Scientist: The target is an anti-sigma factor antagonist from an Oscillospiraceae bacterium, and the binder is an antibody Fv.

Target sequence: MKMQKDVTFSENEKTLIAYIKCDIDHHTARRMREKIDSELFLKKPQLLIIDFSDVGFMDSSGLGLILGRVERATALRASVRVVGLSPTLMKLVRLAGIERVPNLSVSK

Starting VH and VL: VH: EVQLVESGGGLVQPGGSLRLSCAASGFTFSHRSMTWVRQAPGKGLEWVSVILSSGYAYYADSVKGRFTISRHNSKNTLFLQMNSLRAEDTAVYYCARGGDIGEFDVWGQGTTVTVSS VL: DIQMTQSPSSLSASVGDRVTITCRASQSVLFFLNWYQQKPGKAPKLLIFATDFLETGAPSRFSGSGSGTDFTLTISSLQPEDFATYYCQQSLEGSLLTFGQGTKLEIK

The two are predicted to dock like this:
């Protein structure tokens, strides 16, 4: 079976946008982490946006994906914004305390 | 309206094979994870297998190596290929649609598999 | 493996009673905990997802609470149609999902 694309990118000046394109589990999160980190290093944006609009399923690996990207982006002097969360996923992120992490904003 | 309809259940001898199908309608099938859950007579629910929209599949230890989950997205159909069947595989098999965090928000009516000599 | 243990295994209650069913996980499942109702001869039906989200169409007398390892399903005023078996299910990681053994609720 051919692997579906898991993350795609666009950039605009100093913003990098990572569009999540499939369900998030520990396999896809590992691949997404690697691809996002490579783009962060190559492009050195001021802002990383992670867009969850196409995410149909996320387990606890998705929480780790967000937190790890905040650590990585902070080391590269970039801030992080998470957008496109469903109401269920937004609540999960808030209950996990993730939106209180410095250098991260979560919006609709 | 969202519907899931299982088929392919029946009577099979131990060591035999059976292929279950689940026809889906009323939603974008390719965007959702899909799951098989079974229930032995008089027993509780047991998760069997899931296939994610990424194409990744996971299996319960009790069926790993014997069962294969697959999907045909253009035909809105989920499959479960069951090989090397055992008496303990006797159950009603439900097809279920996955939600945002792995809940099963839509269920079929089930199809019965009986493994007996 | 994450074992899910429900208490009690069965109970009898009267119409109008407040009923509480508990679910304990062998390790933290964060907020990835869902509840189902199943009537004899029927498929299960989602009641509560992500600990305390009420599924569309589920009666408001059902509520969920808890976090980590200890979770509760509450029926505030038991109705005759609530006679069923109730299951909790954890979805912490998509690689392994598990159900509790079920709680059979009988109406006196």
């Amino acid at each position: 079976m051919k692997m579906q694309k898991d993350v795609t990118f666009s950039e605009n000046e100093k913003t990098l946008i990572a569009y999540i394109k499939c369900d998030i589990d520990h396999h896809t999160a590992r691949r997404m982490r690697e691809k996002i980190d490579s783009e962060l290093f190559l492009k050195k944006p001021q802002l990383l946006i992670i867009d969850f609009s196409d995410v149909g399923f996320m387990d606890s690996s998705g929480l780790g994906l967000i937190l790890g990207r905040v650590e990585r982006a902070t080391a590269l002097r970039a801030s992080v914004r998470v957008v496109g969360l469903s109401p269920t996923l937004m609540k999960l992120v808030r209950l996990a305390g993730i939106e209180r992490v410095p250098n991260l904003s979560v919006s609709k | 309206e969202v519907q899931l309809v299982e088929s392919g259940g029946g009577l099979v001898q131990p060591g035999g094979s059976l292929r279950l199908s689940c026809a889906a309608s009323g939603f974008t099938f390719s965007h959702r994870s899909m799951t098989w859950v079974r229930q032995a007579p008089g027993k509780g629910l047991e998760w069997v297998s899931v296939i994610l929209s990424s194409g990744y599949a996971y299996y319960a230890d009790s069926v790993k190596g014997r069962f294969t989950i697959s999907r045909h997205n253009s035909k809105n159909t989920l499959f479960l290929q069951m090989n090397s069947l055992r008496a303990e595989d006797t159950a009603v098999y439900y097809c279920a649609r996955g939600g945002d965090i792995g809940e099963f928000d839509v269920w079929g009516q089930g199809t019965t598999v009986t493994v007996s000599s | 493996d994450i074992q899910m243990t429900q208490s009690p295994s069965s109970l009898s209650a009267s119409v109008g009673d407040r009923v509480t069913i508990t679910c304990r996980a062998s390790q933290s499942v964060l907020f990835f905990l869902n509840w189902y109702q199943q009537k004899p001869g029927k498929a299960p039906k989602l009641l509560i997802f992500a600990t305390d989200f009420l599924e569309t169409g589920a009666p408001s007398r059902f509520s969920g609470s808890g976090s980590g390892t200890d979770f509760t399903l509450t029926i505030s005023s038991l109705q005759p149609e609530d006679f069923a078996t109730y299951y909790c299910q954890q979805s912490l990681e998509g690689s392994l999902l598990t159900f509790g053994q079920g709680t059979k609720l009988e109406i006196k």

With each chain numbered sequentially, where does the antibody sit?

Colleague: Across several loops and neighboring helices. VH CDR-H2 meets target D23, D25 and H27, while CDR-H3 reaches target M58, S86 and T88. VL covers target D59, S60 and the helix bearing K91, L92 and L95. All structures and binding outcomes here are computed predictions, not measurements.

Scientist: The first round combines VH G99->D and VL S91->D. The glycine grazes target G56 and F57, and the serine grazes target D59. What happens?

Colleague: The pair ranks lower and is dropped. No reliable pose emerges, though an acid beside target D59 could be repelled, and VH 99 may have little room.

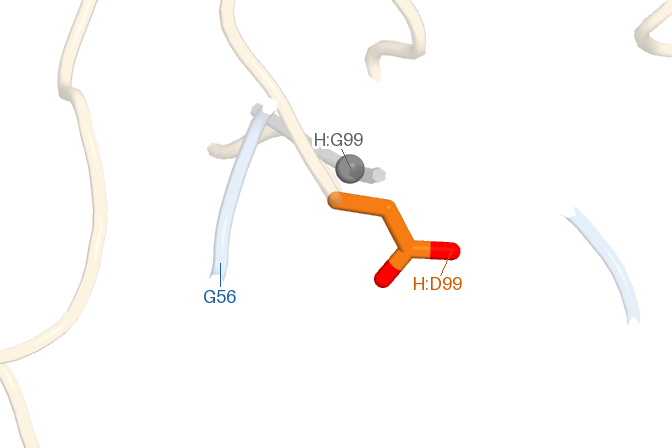
VH G99->D near target G56, overlaid on the earlier pose, with the old side chain gray, the new one orange and target residues blue. The close-ups each come from a single predicted structure, whose polar contacts are dashed; the text counts only contacts that most of the models share.

Scientist: What about VH H31->Y? The histidine only brushes target D23 and G56.

Colleague: It ranks about the same and isn't kept. Tyrosine just brushes target D23, so the position seems peripheral.

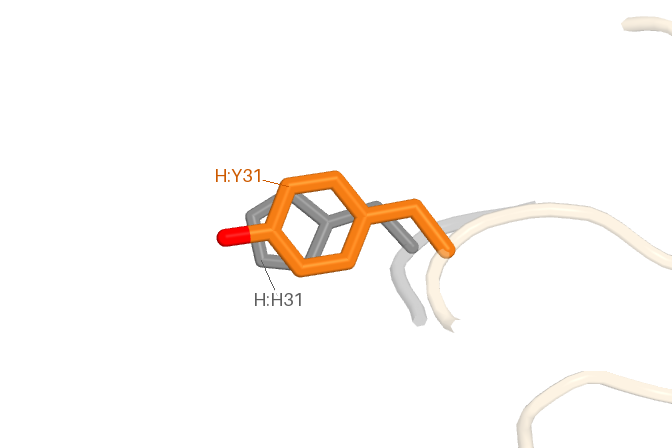
VH H31->Y, with no target residue near enough to draw.

Scientist: Next come VH G99->V, beside target G56 and F57, and VL G94->E, whose backbone hydrogen-bonds to target D59.

Colleague: That ranks lower, so the starting design stays. The pose is uncertain. Branched valine may crowd the loop, or glutamate may repel target D59.

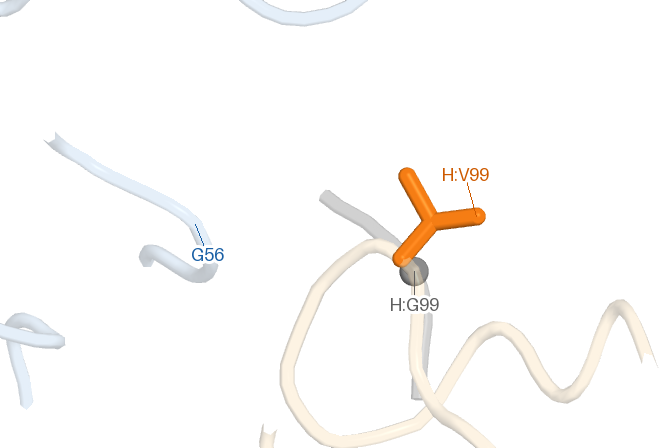
VH G99->V near target G56, overlaid on the earlier pose.

Scientist: And VH G99->S alone, beside those same target residues, G56 and F57?

Colleague: It ranks higher and becomes the best design so far. Serine still makes only glancing contact, but VH I101 gains packing against target L92 while VH D100 loses target L89. A small shift in CDR-H3 may account for the gain.

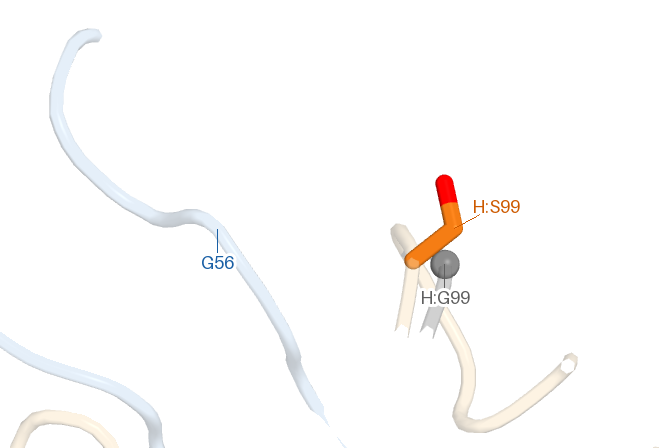
VH G99->S beside target G56.

Scientist: Now VH Y58->L with VH D100->E. The tyrosine hydrogen-bonds to target D25 and lies against it and H27. The aspartate pairs backbones with target M58, hydrogen-bonds to S86 and touches T88.

Colleague: They rank far lower and are discarded, with no dependable pose. Leucine lacks tyrosine's ring and hydroxyl, and glutamate pushes the charge farther out. Either could be responsible.

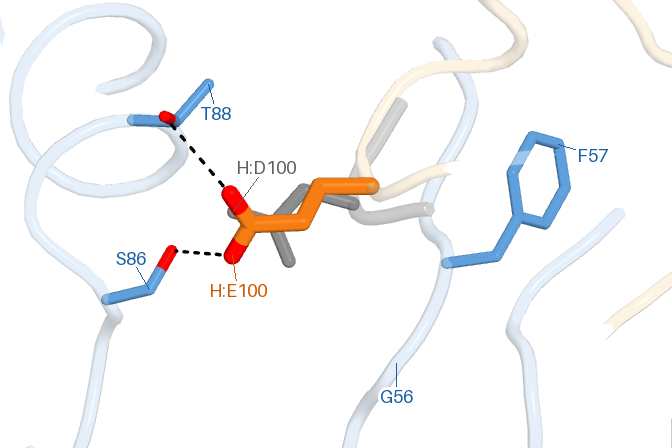
VH D100->E with target G56, F57, S86 and T88.

Scientist: How about VH S53->L with VH Y58->R? The serine makes side-chain and backbone hydrogen bonds to target D23, and the tyrosine meets target D25 and H27.

Colleague: This pair also ranks far lower and is set aside, its placement unresolved. Leucine may be too bulky beside target D23. Both rounds that replace VH Y58 fare badly, which suggests it matters, though neither isolates it.

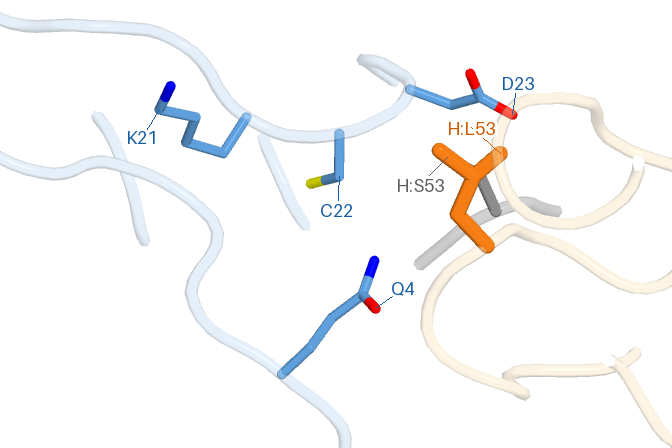
VH S53->L overlaid on the earlier pose, with target Q4, K21, C22 and D23.

Scientist: In VL, take L30->I and F31->N. The leucine skims target S60 and L63, and the phenylalanine rests on target L95.

Colleague: The design ranks far lower, so neither is kept. Without a trustworthy pose I can only infer that polar asparagine suits target L95 poorly, or that isoleucine disturbs the loop.

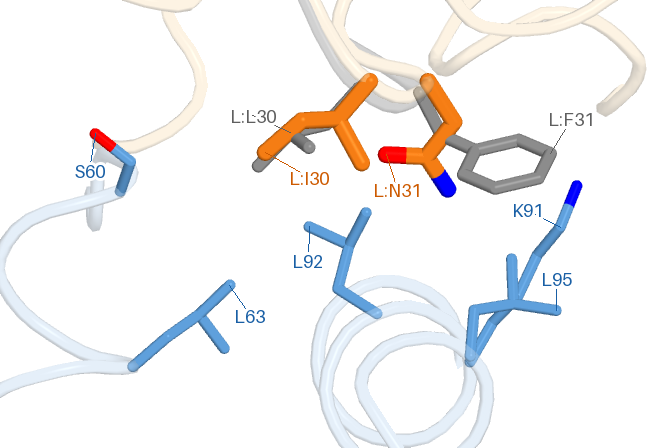
VL F31->N and L30->I overlaid on the earlier pose, with target S60, L63, K91, L92 and L95.

Scientist: Then VH Y56->W and VH S99->H. The tyrosine now lies against target H27, T28 and R31, hydrogen-bonding to R31, while the serine grazes target G56 and F57.

Colleague: These rank far lower and are rejected, again without a clear pose. Both add bulk. Histidine fits the idea that VH 99 is cramped, but tryptophan could also contribute.

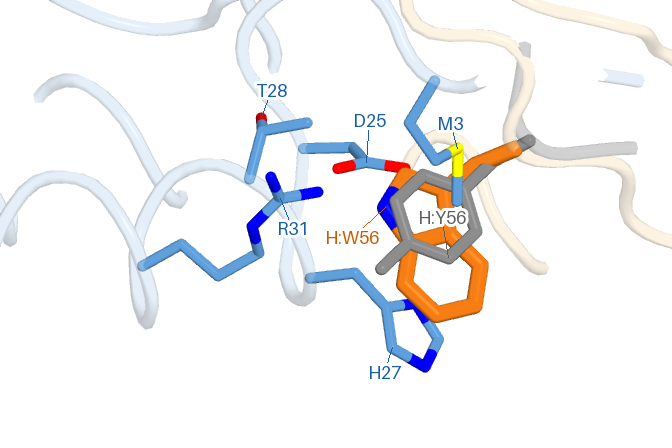
VH Y56->W with target M3, D25, H27, T28 and R31.

Scientist: What of VH D100->Q with VL F31->V? The aspartate contacts target M58, S86 and T88, and the phenylalanine contacts target L95.

Colleague: Together they rank higher, and both carry forward. Glutamine keeps those contacts and adds a backbone hydrogen bond with target G56. Valine still meets target L95, though VH I101 loses target L92. A neutral amide may suit this uncharged patch, but the credit can't be divided.

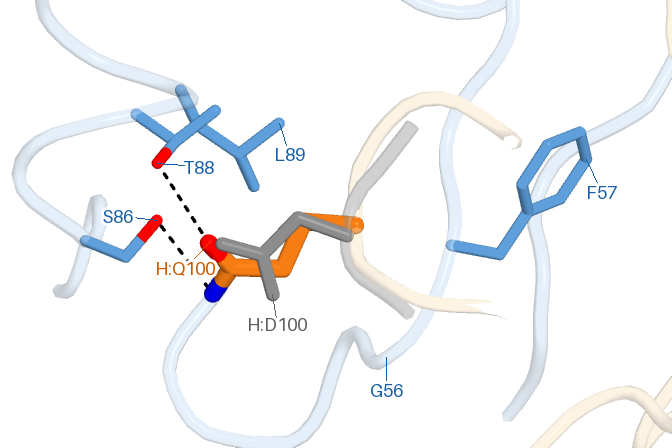
VH D100->Q with target G56, F57, S86, T88 and L89.

Scientist: Next are VH Y56->R, where tyrosine meets target H27, T28 and R31, and VL S91->A, at the edge of target D59.

Colleague: The ranking is essentially unchanged, and neither is adopted. Arginine hydrogen-bonds to target H27 but approaches the positive K2 and R31, so attraction and repulsion may cancel. Alanine still grazes target D59, and VH L52 loses its packing on target F57.

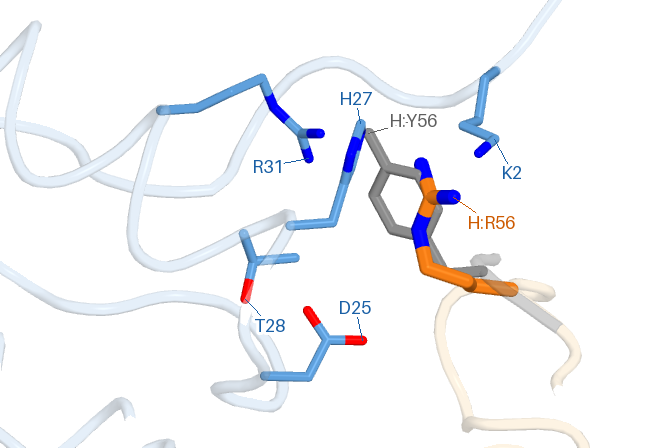
VH Y56->R with target K2, D25, H27, T28 and R31.

Scientist: Consider VH S54->R with VH S99->G. The first serine touches target C22, and the second brushes target G56 and F57.

Colleague: This ranks higher and is now the best design so far. Arginine keeps target C22, forms a salt bridge with D6 and hydrogen-bonds to the backbones of Q4 and K5. Glycine's contacts stay faint. VH Q100 gains a hydrogen bond to target V55's backbone, and VH Y56 swaps its bond from target R31 to H27. Arginine's reach is a plausible explanation, though the mutations come together.

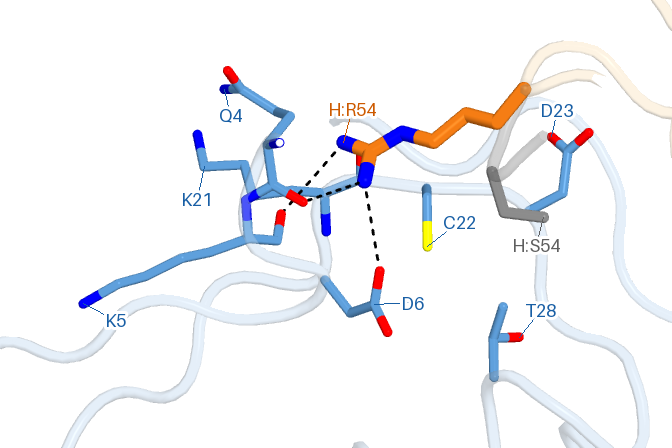
VH S54->R with target Q4, K5, D6, K21, C22, D23 and T28.

Scientist: And VH Y56->R by itself? The tyrosine now touches and hydrogen-bonds to target H27.

Colleague: Here it ranks higher and is retained. Arginine lies against target H27 and makes a salt bridge with D25, apparently outweighing the nearby R31. That bridge is absent in its earlier appearance. The surrounding mutations differ, so context probably decides what this arginine reaches.

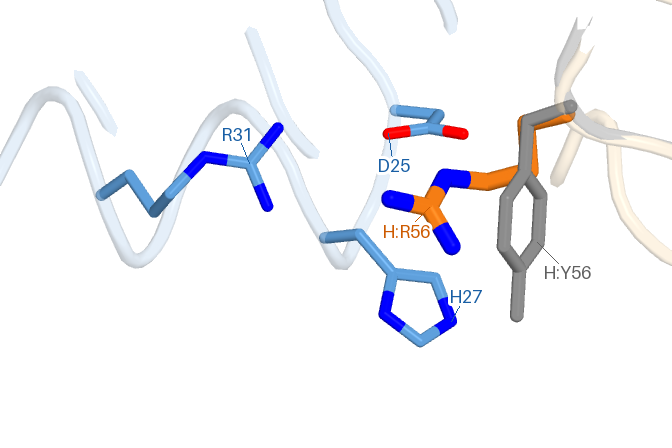
VH Y56->R with target D25, H27 and R31.

Scientist: Now VH S53->A and VL G94->A. The serine bonds to target D23 through side chain and backbone, and the glycine's backbone bonds to target D59.

Colleague: The two rank higher and both stay. Each alanine preserves the backbone hydrogen bond, and VL A94 adds packing against target F57. That methyl may be the benefit, although it isn't tested alone. The hydroxyl at VH 53 looks dispensable.

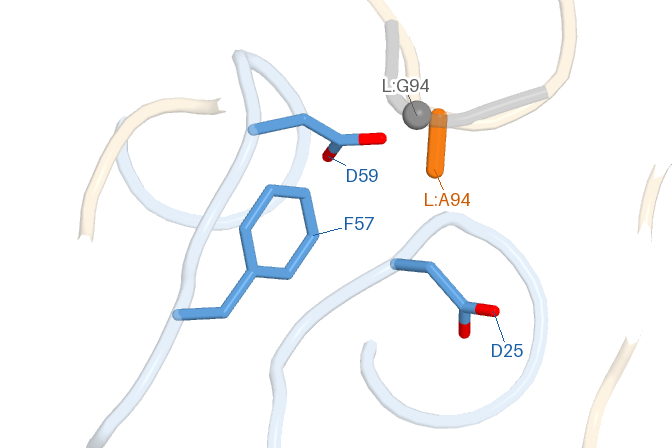
VL G94->A with target D25, F57 and D59.

Scientist: What about VH G102->A, where glycine skims target F57, with VL V31->Y, where valine rests on target L95?

Colleague: That combination ranks lower and is left behind. Alanine packs against target F57 and tyrosine keeps L95, so the contacts don't explain the drop.

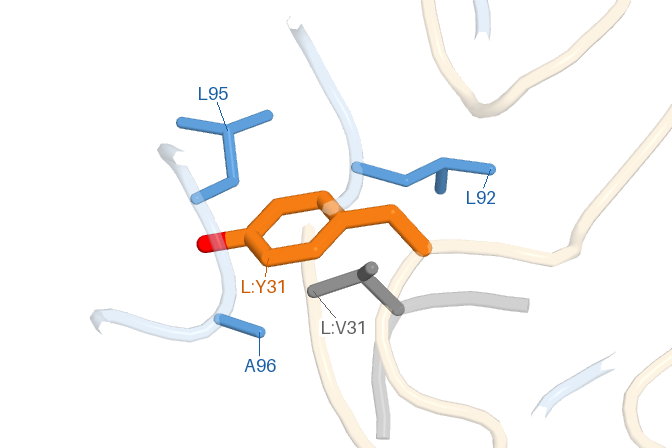
VL V31->Y with target L92, L95 and A96.

Scientist: Take VL F32->R. The ring sits against target D59, S60, L63 and L92.

Colleague: It ranks lower, so phenylalanine stays. Arginine hydrogen-bonds to target M58's backbone and still touches D59 and L92, but gives up S60 and L63. VH Y58 also loses packing on target H27. This partly hydrophobic spot probably prefers a ring to a charge, even with an aspartate nearby.

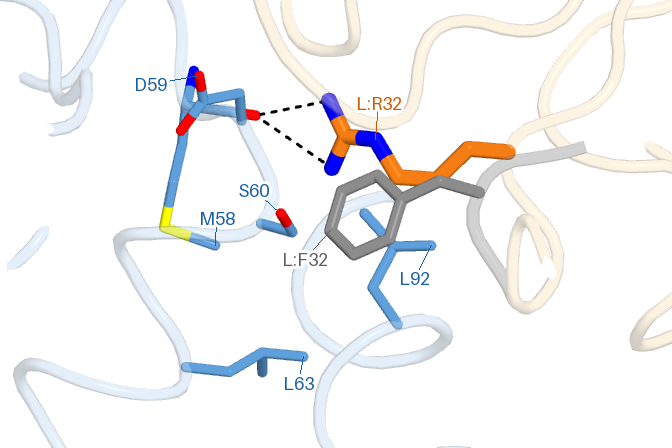
VL F32->R with target M58, D59, S60, L63 and L92.

Scientist: And VL D52->M? The aspartate starts out in a salt bridge with target K91, but by now only grazes target L95.

Colleague: Methionine ranks higher, giving a new best design so far. It packs against target L95, as VL F53 now does too, and VH Q100 gains contact with target T88. Replacing an unpaired charge with a flexible nonpolar chain likely covers that leucine better.

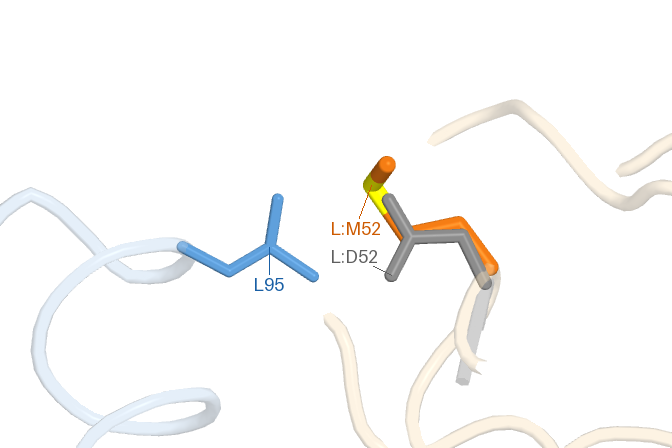
VL D52->M beside target L95.

Scientist: How does VL L30->M fare? The leucine lightly touches target S60 and L63.

Colleague: It ranks about level and isn't taken up. Methionine makes the same faint contacts, so the swap seems to offer nothing.

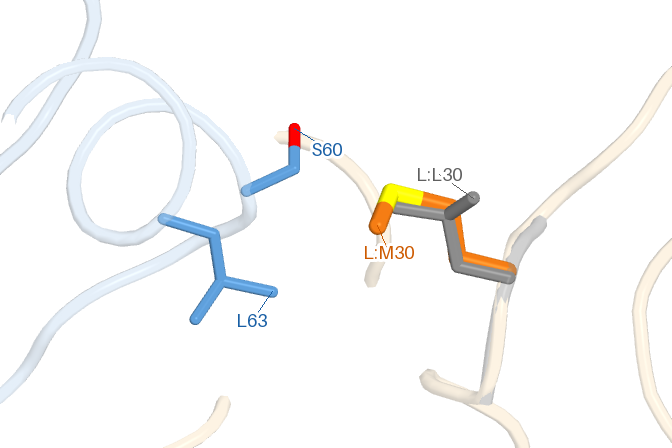
VL L30->M with target S60 and L63.

Scientist: Which design comes out on top?

Colleague: The one from the VL D52->M round, which also carries VH S53->A, S54->R, Y56->R and D100->Q, plus VL F31->V and G94->A. It ranks far higher than the start, with a confidently predicted interface.

Final VH and VL: VH: EVQLVESGGGLVQPGGSLRLSCAASGFTFSHRSMTWVRQAPGKGLEWVSVILARGRAYYADSVKGRFTISRHNSKNTLFLQMNSLRAEDTAVYYCARGGQIGEFDVWGQGTTVTVSS VL: DIQMTQSPSSLSASVGDRVTITCRASQSVLVFLNWYQQKPGKAPKLLIFATMFLETGAPSRFSGSGSGTDFTLTISSLQPEDFATYYCQQSLEASLLTFGQGTKLEIK

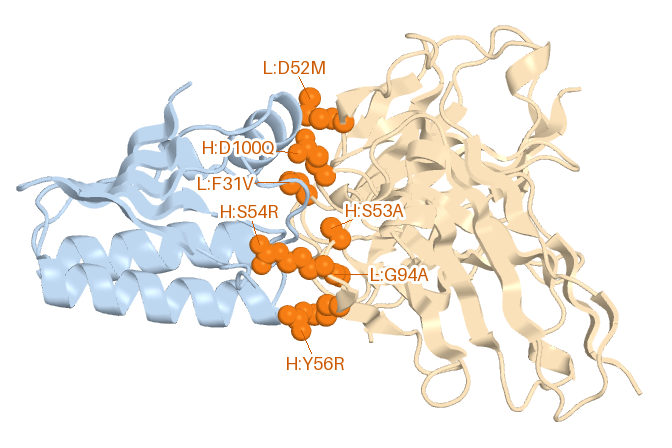
The whole final complex, with the target pale blue, the binder pale orange and side chains that differ from the start as orange spheres.

Scientist: So what does this target want from a binder?

Colleague: On the CDR-H2 side, the predictions favor arginines at VH 54 and 56 that reach target D6 and D25, with tyrosine at VH 58 hydrogen-bonding to target D25 and H27. In the middle, they favor glutamine at VH 100, bonding to target S86 and the backbone of V55, G56 and M58.

On the VL side they favor nonpolar cover: VL F32 against target L63 and L92, and VL V31, M52 and F53 around target L95. Small residues suit VH 53 and VL 94, whose backbones bond to target D23 and D59, and glycine or serine suits VH 99.

Avoid arginine at VL 32. With less certainty, since these mutations come in pairs, the predictions also discourage bulk at VH 53 or 99, replacing VH Y58, asparagine at VL 31 and new acids beside target D59.